Design review of a minibinder against a nuclear transport factor 2 family protein

The target, from Alphaproteobacteria, possibly one domain of the full protein: MDKIHLAQFAEATAHNDPDTAFKHVSEHIVLHSPIFDDAFIGKAEVRRVIQAVKSIVDATARTGIAEGDDRVVVFNTITLGGVSAETAELIQVDADGLIDRITVMWRPLRALLEGQGRLAGLLGRDR

The starting binder: SDEVREVRRVFRDRERSSEDRRRFLEEAVARLERSGDREEIIEIFAALFFQFPASGDPENFAIISEAYEEYRRRRRRQ

Here is the predicted structure of the unmutated complex.
């Protein structure tokens, strides 16, 4: 597996450069939300979702990573609306090494409820 | 990989100086270049960039970024 795209995505993300980061994302990317049932599909839609979530998060701290052959999991703590969450983001690549799936997980439930309340209007989702 | 895990351990070690971390990374990359292990070099940089974003760890990010740019510069000359 060629990991050049993954490394360049990581570098760009680490530098807060989404324009560069998204050059390494598949047009067919799927993002699975911790909150909303239906996936977000496509590069532009996923970028919109990531920006919306960043707009409501007050602080993020990277707490660790785990690596596999075609994936990485990134662990954080975040705060939003006076509530703290632990998060994991599973990032997977396709055969060409482009990021094509992101699965986001949060705990505890009160953080998901806070996030749902803040994001529903921003993303146009009821649930 | 053992190399990815060891480099990450070094960059988390608060007792090491910035110069020690830089040197360790440069030596690891040079060793892997000599053995032709380009895939492992890329894995090291991906892991380090995922672990140490600029906003959370600007000193580590700067060390990693400088080493990555130098590695990429060498690659373009080849």

All structures and effects described here come from prediction, and none was measured.

1. V4→L, R8→M and R12→Q, all in the binder's first helix, sent computed binding far down. R8 had rested against target I65, while V4 and R12 only grazed target E67 and T63. The variant could not be placed reliably on the target, and such light contacts did not explain so large a drop. The starting design remained the incumbent.

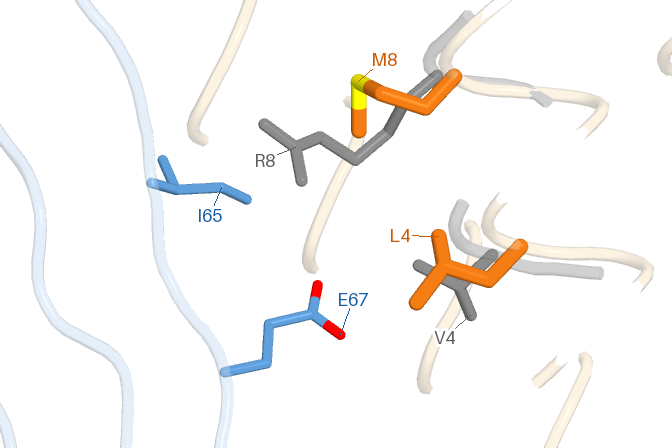
R8→M and V4→L overlaid on the incumbent's pose near target I65 and E67, with old side chains gray, new ones orange and target residues blue. Only one of the repeated predictions is pictured each time, with dashes for its possible hydrogen bonds; only those that persist from model to model count as bonds in the text.

2. With R8→K and F50→L, predicted binding was much weaker. F50, in the binder's third helix, had filled a hydrophobic patch formed by target L6, F9, A10, I65, V72, V74 and I91, with a backbone hydrogen bond to target R62. The smaller leucine may have underfilled that patch in this setting. However, lysine also altered the side chain lying against target I65, and no dependable pose emerged to separate the effects.

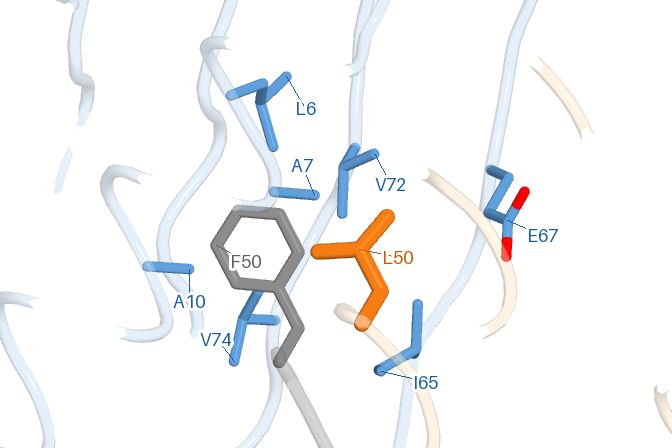
F50→L among target L6, A10, I65, V72 and V74.

3. The variant carrying A46→S, A47→M and Q51→E ranked far worse. In the third helix, A46 had sat against target A7, A47 had brushed target I65 and E67, and Q51 had skimmed target R62 through I65. A hydroxyl facing a methyl group, or added bulk and charge beside the strand, could each have been unfavorable, but the binder's placement was too uncertain to tell.

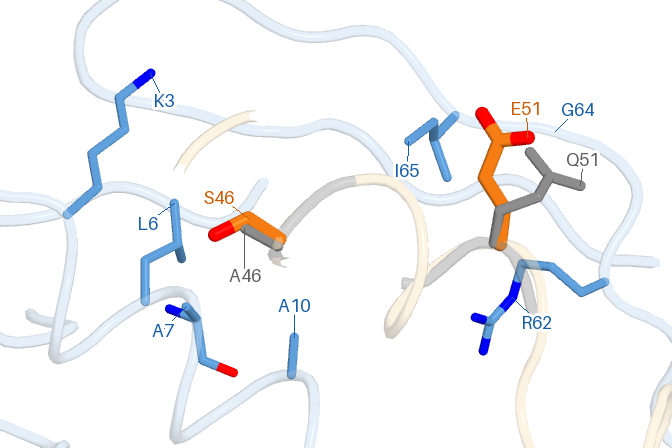
A46→S and Q51→E superimposed on the incumbent's pose, near target A7, R62 and I65.

4. Q51→G with E69→K was predicted to bind far worse, with no settled binding mode. E69, in the fourth helix, had lain near the like charge of target E11, so lysine might have been expected to relieve a repulsion. Any such benefit was hidden, perhaps because glycine, a poor helix former, loosened the end of the third helix.

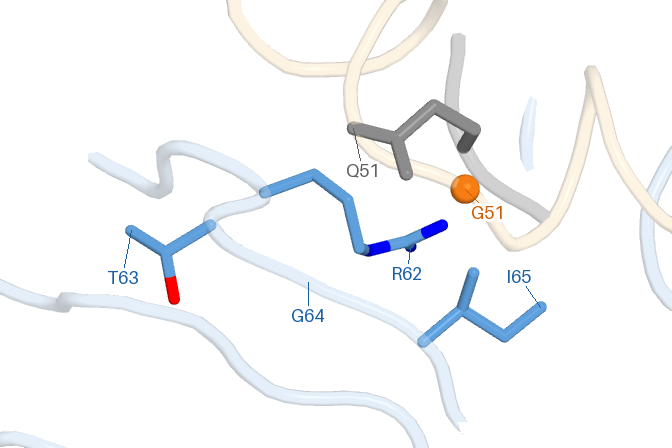
Q51→G beside target R62, T63, G64 and I65.

5. P53→G and R72→L came out behind in the prediction. The loop proline had pressed against target A14 and R62, whereas glycine only grazed A14. In the fourth helix, R72 had brushed target Q8, and leucine found no lasting partner. Binder R8 gained a hydrogen bond to the backbone of target I65, but binder F49 lost target A14 and binder E43 drew near the like charge of target E67. Thinner packing around A14 may have contributed, and the incumbent stayed.

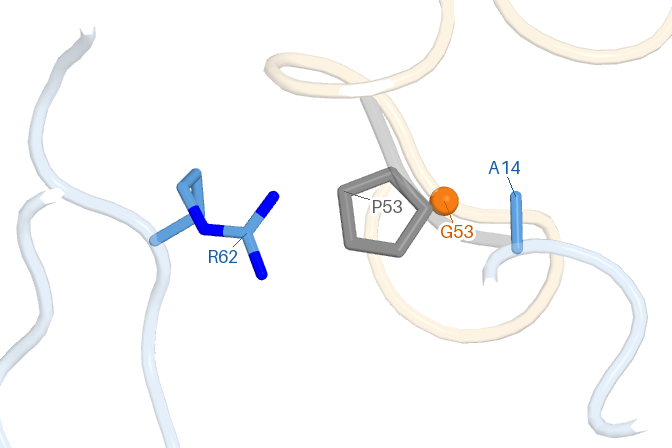
P53→G next to target A14 and R62.

6. Computed binding fell steeply with A47→H, F50→E and A54→Y, and the complex became uncertain. Glutamate put a charge where F50 had met the target's hydrophobic patch, a likely penalty because burying a carboxylate strips away its water. The variant also enlarged A47, beside target I65 and E67, and the loop residue A54, whose backbone had hydrogen-bonded to that of target A14, so the cause was not isolated.

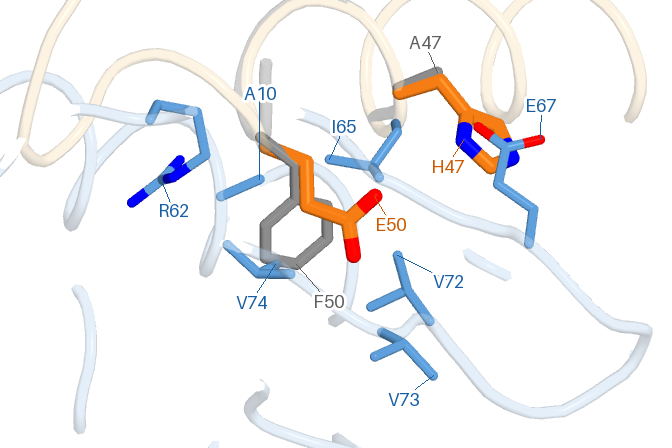
F50→E and A47→H overlaid on the incumbent's pose, facing target A10, I65, E67, V72 and V74.

7. A46→L together with Q51→G ranked far worse, and no trustworthy pose was found. Leucine added bulk where alanine had met target A7 and may have been crowded, one helical turn from the large F50. Glycine removed the light touch of Q51 on the target strand and had also been present in variant 4, which made it an equally plausible cause.

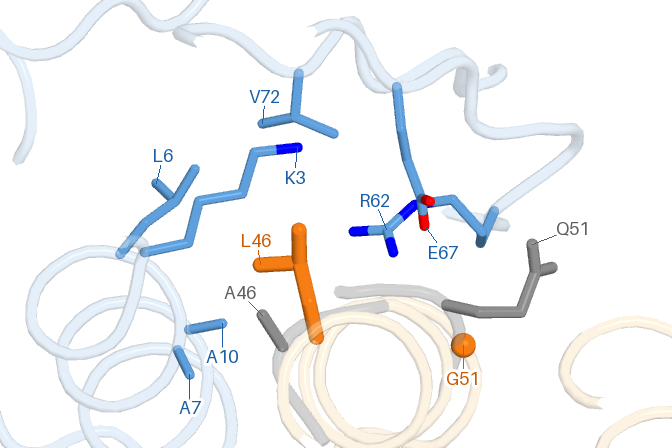
A46→L and Q51→G with target K3, L6, A7, A10 and R62.

8. Predicted binding was far weaker for V4→Q, F50→L and Q51→N. V4 and Q51 had been marginal contacts, near target E67 and the stretch from R62 to I65. As in variant 2, leucine replaced the ring in the hydrophobic patch and the binder had no clear placement. The repeat suggested that the starting interface depended on the bulk of F50.

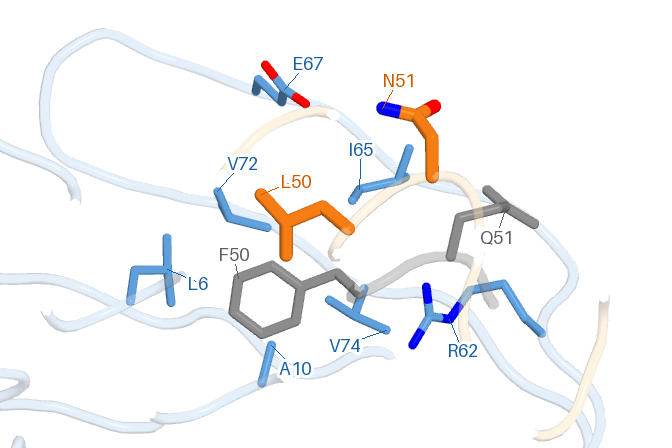
F50→L and Q51→N near target L6, A10, R62, I65 and V74.

9. The combination of F49→R, P53→D and E69→K came out far behind in the prediction. F49 had covered A10, E11 and A14 on the target helix, and P53 had met target A14 and R62. Each new charge had a possible partner in target E11 or R62, yet no convincing complex formed. Losing nonpolar cover over the target's alanines may have cost more than charge pairing could return.

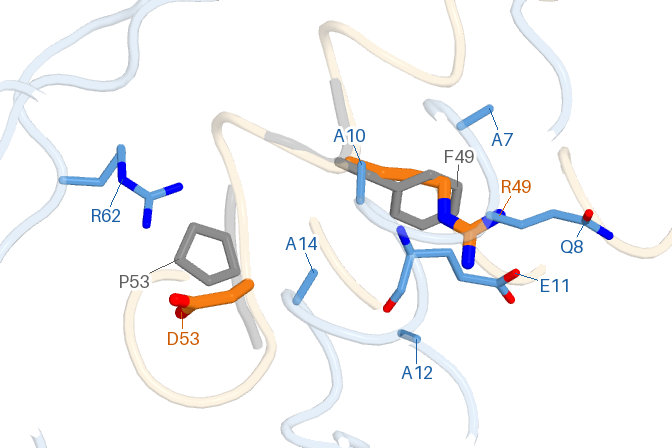
F49→R and P53→D set on the incumbent's pose, by target A10, E11, A14 and R62.

10. A47→S with F50→L was predicted to bind much worse and could not be docked with any certainty. Serine was a small change at a position that only brushed target I65 and E67. Suspicion therefore fell again on the volume lost at binder position 50, with no neighbor enlarged to make up for it.

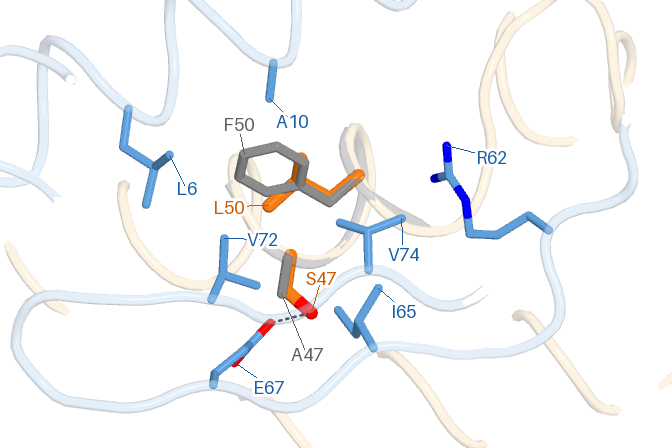
F50→L and A47→S against target L6, A10, I65, E67 and V74.

11. After F52→W and P53→L, computed binding went down sharply. Both lay in the loop following the third helix, where F52 had grazed target A14 and P53 had leaned on target A14 and R62. The larger side chains may have fitted this edge poorly, although the pose was too doubtful to show a clash.

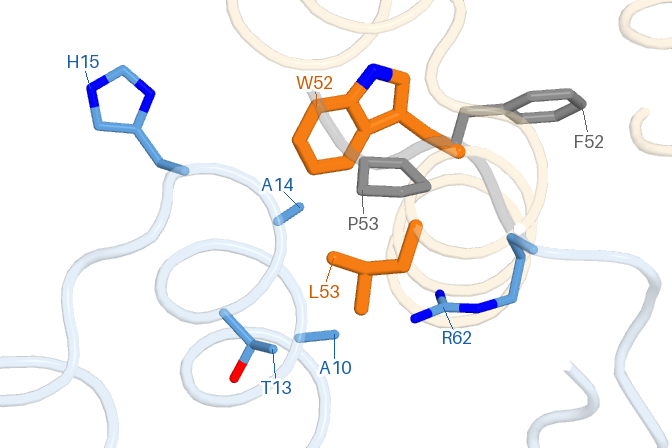
P53→L and F52→W overlaid on the incumbent's pose, near target A14, H15 and R62.

12. F50→L, P53→S and Y68→F ranked far worse, leaving the starting design as the incumbent. The first two reduced the nonpolar surface offered to the target's hydrophobic patch and to its A14 and R62. The third removed only a hydroxyl from a fourth-helix ring lying against target E11. With the binding mode unresolved, little could be learned about that milder substitution.

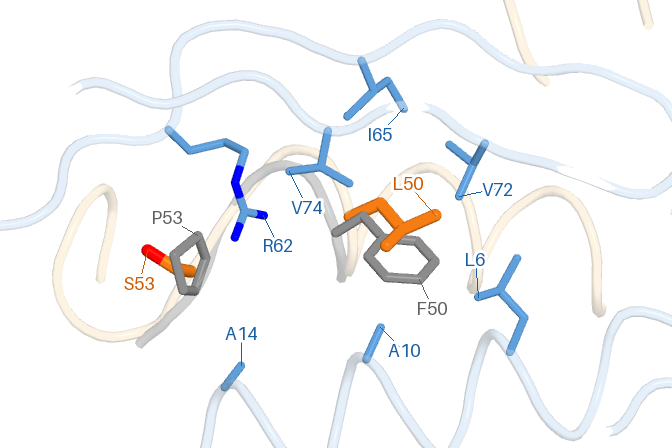
F50→L and P53→S alongside target A10, A14, R62, I65 and V74.

13. P53→G paired with Y68→F was predicted to bind better and became the incumbent. Tyrosine had lain against target E11, whereas phenylalanine also reached target I4 and Q8. Without a hydroxyl to keep solvated, the ring may have settled more fully along the target helix. Glycine again gave up the proline's packing, and target A14 lost both its contact with binder F49 and its backbone hydrogen bond with binder A54. Since P53→G had also been in variant 5, Y68→F seemed the likelier source of the gain, though it was never tried alone.

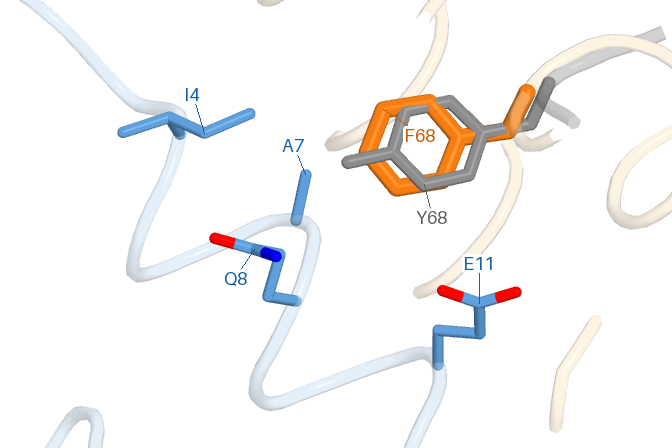
Y68→F along target I4, A7, Q8 and E11.

14. With I42→A and R72→L, predicted binding was far stronger, and both were carried forward. Alanine, in the third helix, kept the isoleucine's contacts with target K3 and I4. Leucine exchanged the arginine's faint contacts with target Q8 and E11 for hydrophobic packing on target I4. Binder E39 now met target D2 and hydrogen-bonded to the backbone of target M1, and binder A46 reached target L6, although F50 lost target I65. The smaller residue 42 may have let the target's N-terminus come closer. Leucine 72 had found no partner in variant 5, so its contact apparently depended on its neighbors, A42 or F68.

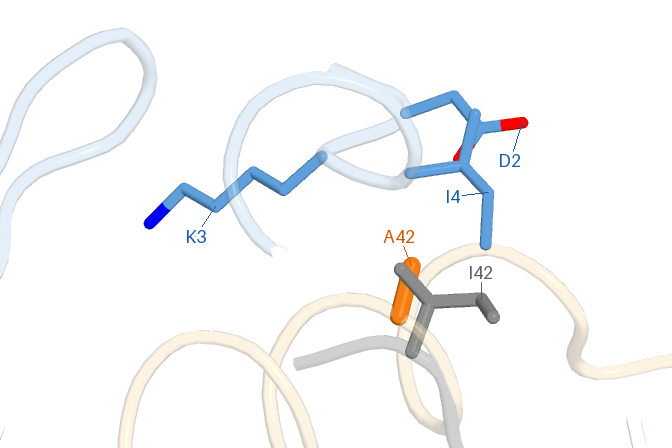
I42→A beside target D2, K3 and I4.

15. The variant with E39→Y, F61→Y and F68→S came out far behind the new incumbent in the prediction and had no reliable pose. Tyrosine replaced the glutamate that had bonded to the backbone of target M1. F61, in the fourth helix, took on a hydroxyl where it had covered target E11, A14 and H15. Serine removed the ring spanning target I4, A7, Q8 and E11, plausibly the heaviest loss, though the effects could not be separated.

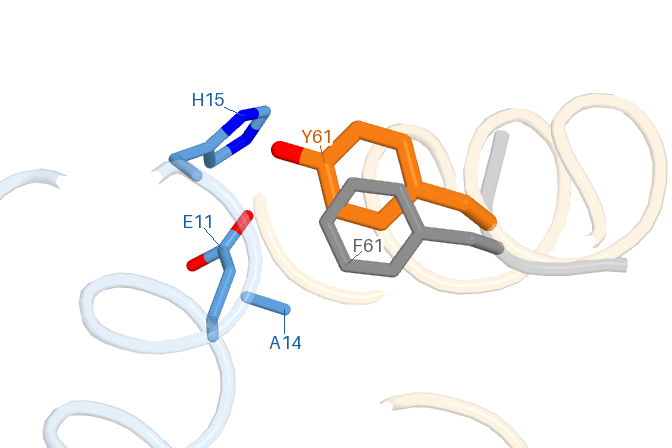
F61→Y superimposed on the incumbent's pose, facing target E11, A14 and H15.

16. V4→K, Q51→E and R75→L drove computed binding far down and left the binder's position in doubt. R75, in the fourth helix, had formed a salt bridge with target D2 while lying against target I4. Leucine could offer the nonpolar contact but not the charge pair. V4 and Q51 had only skimmed the target strands, but Q51→E had also appeared in variant 3, so the lost salt bridge was just one candidate.

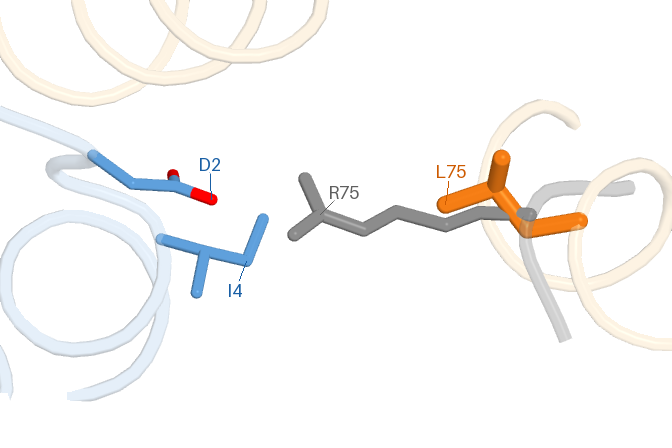
R75→L overlaid on the incumbent's pose, next to target D2 and I4.

17. A46→L, A47→S and F50→L ranked better, and all were kept. Leucine 46 added target K3 to the alanine's contacts with L6 and A7. Leucine 50 gave up target L6, V72 and I91, but held A10, V74 and the backbone bond to R62, and picked up I65. Serine 47, like alanine, only brushed target I65 and E67, and binder Q51 took over from R8 against target I65. Growth at position 46 may have compensated for shrinkage at 50, which would fit the setbacks when either leucine was tried without the other. Those variants had also lacked the substitutions from variants 13 and 14, so the pairing remained an inference.

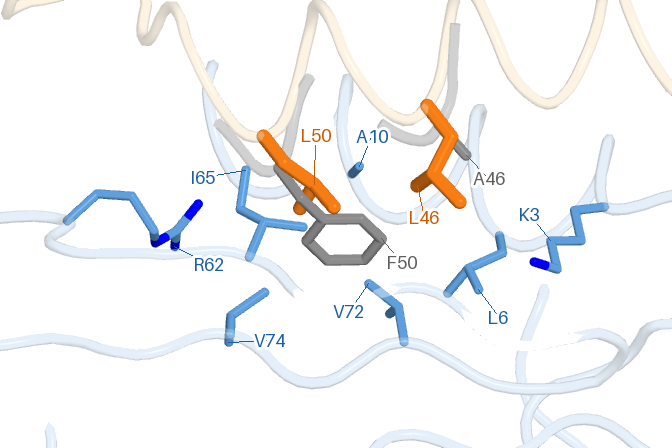
F50→L and A46→L against target K3, L6, A10, I65 and V74.

Variant 17 was the best overall, with a confidently modelled interface and far stronger predicted binding than the start. It carried I42→A, A46→L, A47→S, F50→L, P53→G, Y68→F and R72→L.

Its sequence: SDEVREVRRVFRDRERSSEDRRRFLEEAVARLERSGDREEIAEIFLSLFLQFGASGDPENFAIISEAFEEYLRRRRRQ

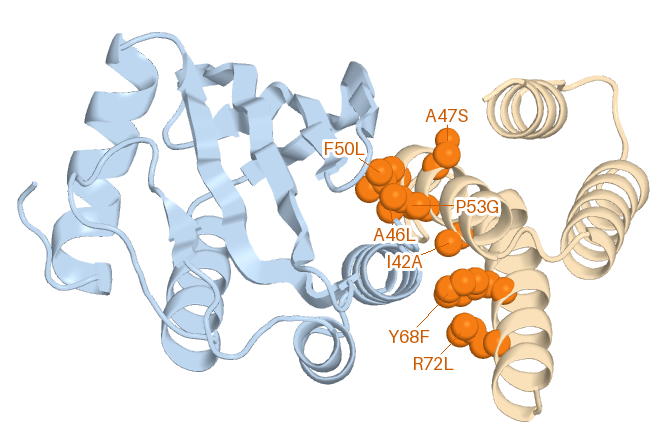
The whole final complex, with the target pale blue, the binder pale orange and side chains that differ from the start as orange spheres.

The predictions favored nonpolar coverage of the target's N-terminal helix and adjoining strands by the binder's third and fourth helices. Binder positions 46 and 50 did best as paired leucines, spanning target L6, A7, A10, I65 and V74, while alanine at 46 went with phenylalanine at 50. Phenylalanines at binder 49, 61 and 68 covered the target helix from I4 to H15, and a small residue at 42 with leucine at 72 suited target I4. Polar contacts completed the interface: binder E39 with the backbone of target M1, E43 with target K3, S65 with target E11, and R75 with target D2.

The predictions went against variants that put charge at binder 49 or 50, reduced 50 without enlarging 46, enlarged the loop at 52 to 54, or removed the ring at 68 or the arginine at 75. Every variant that replaced binder Q51 or R8 also ranked far worse, as did both with E69→K, despite the nearby target E11. Because substitutions always came in groups, these preferences applied more firmly to combinations than to any single residue.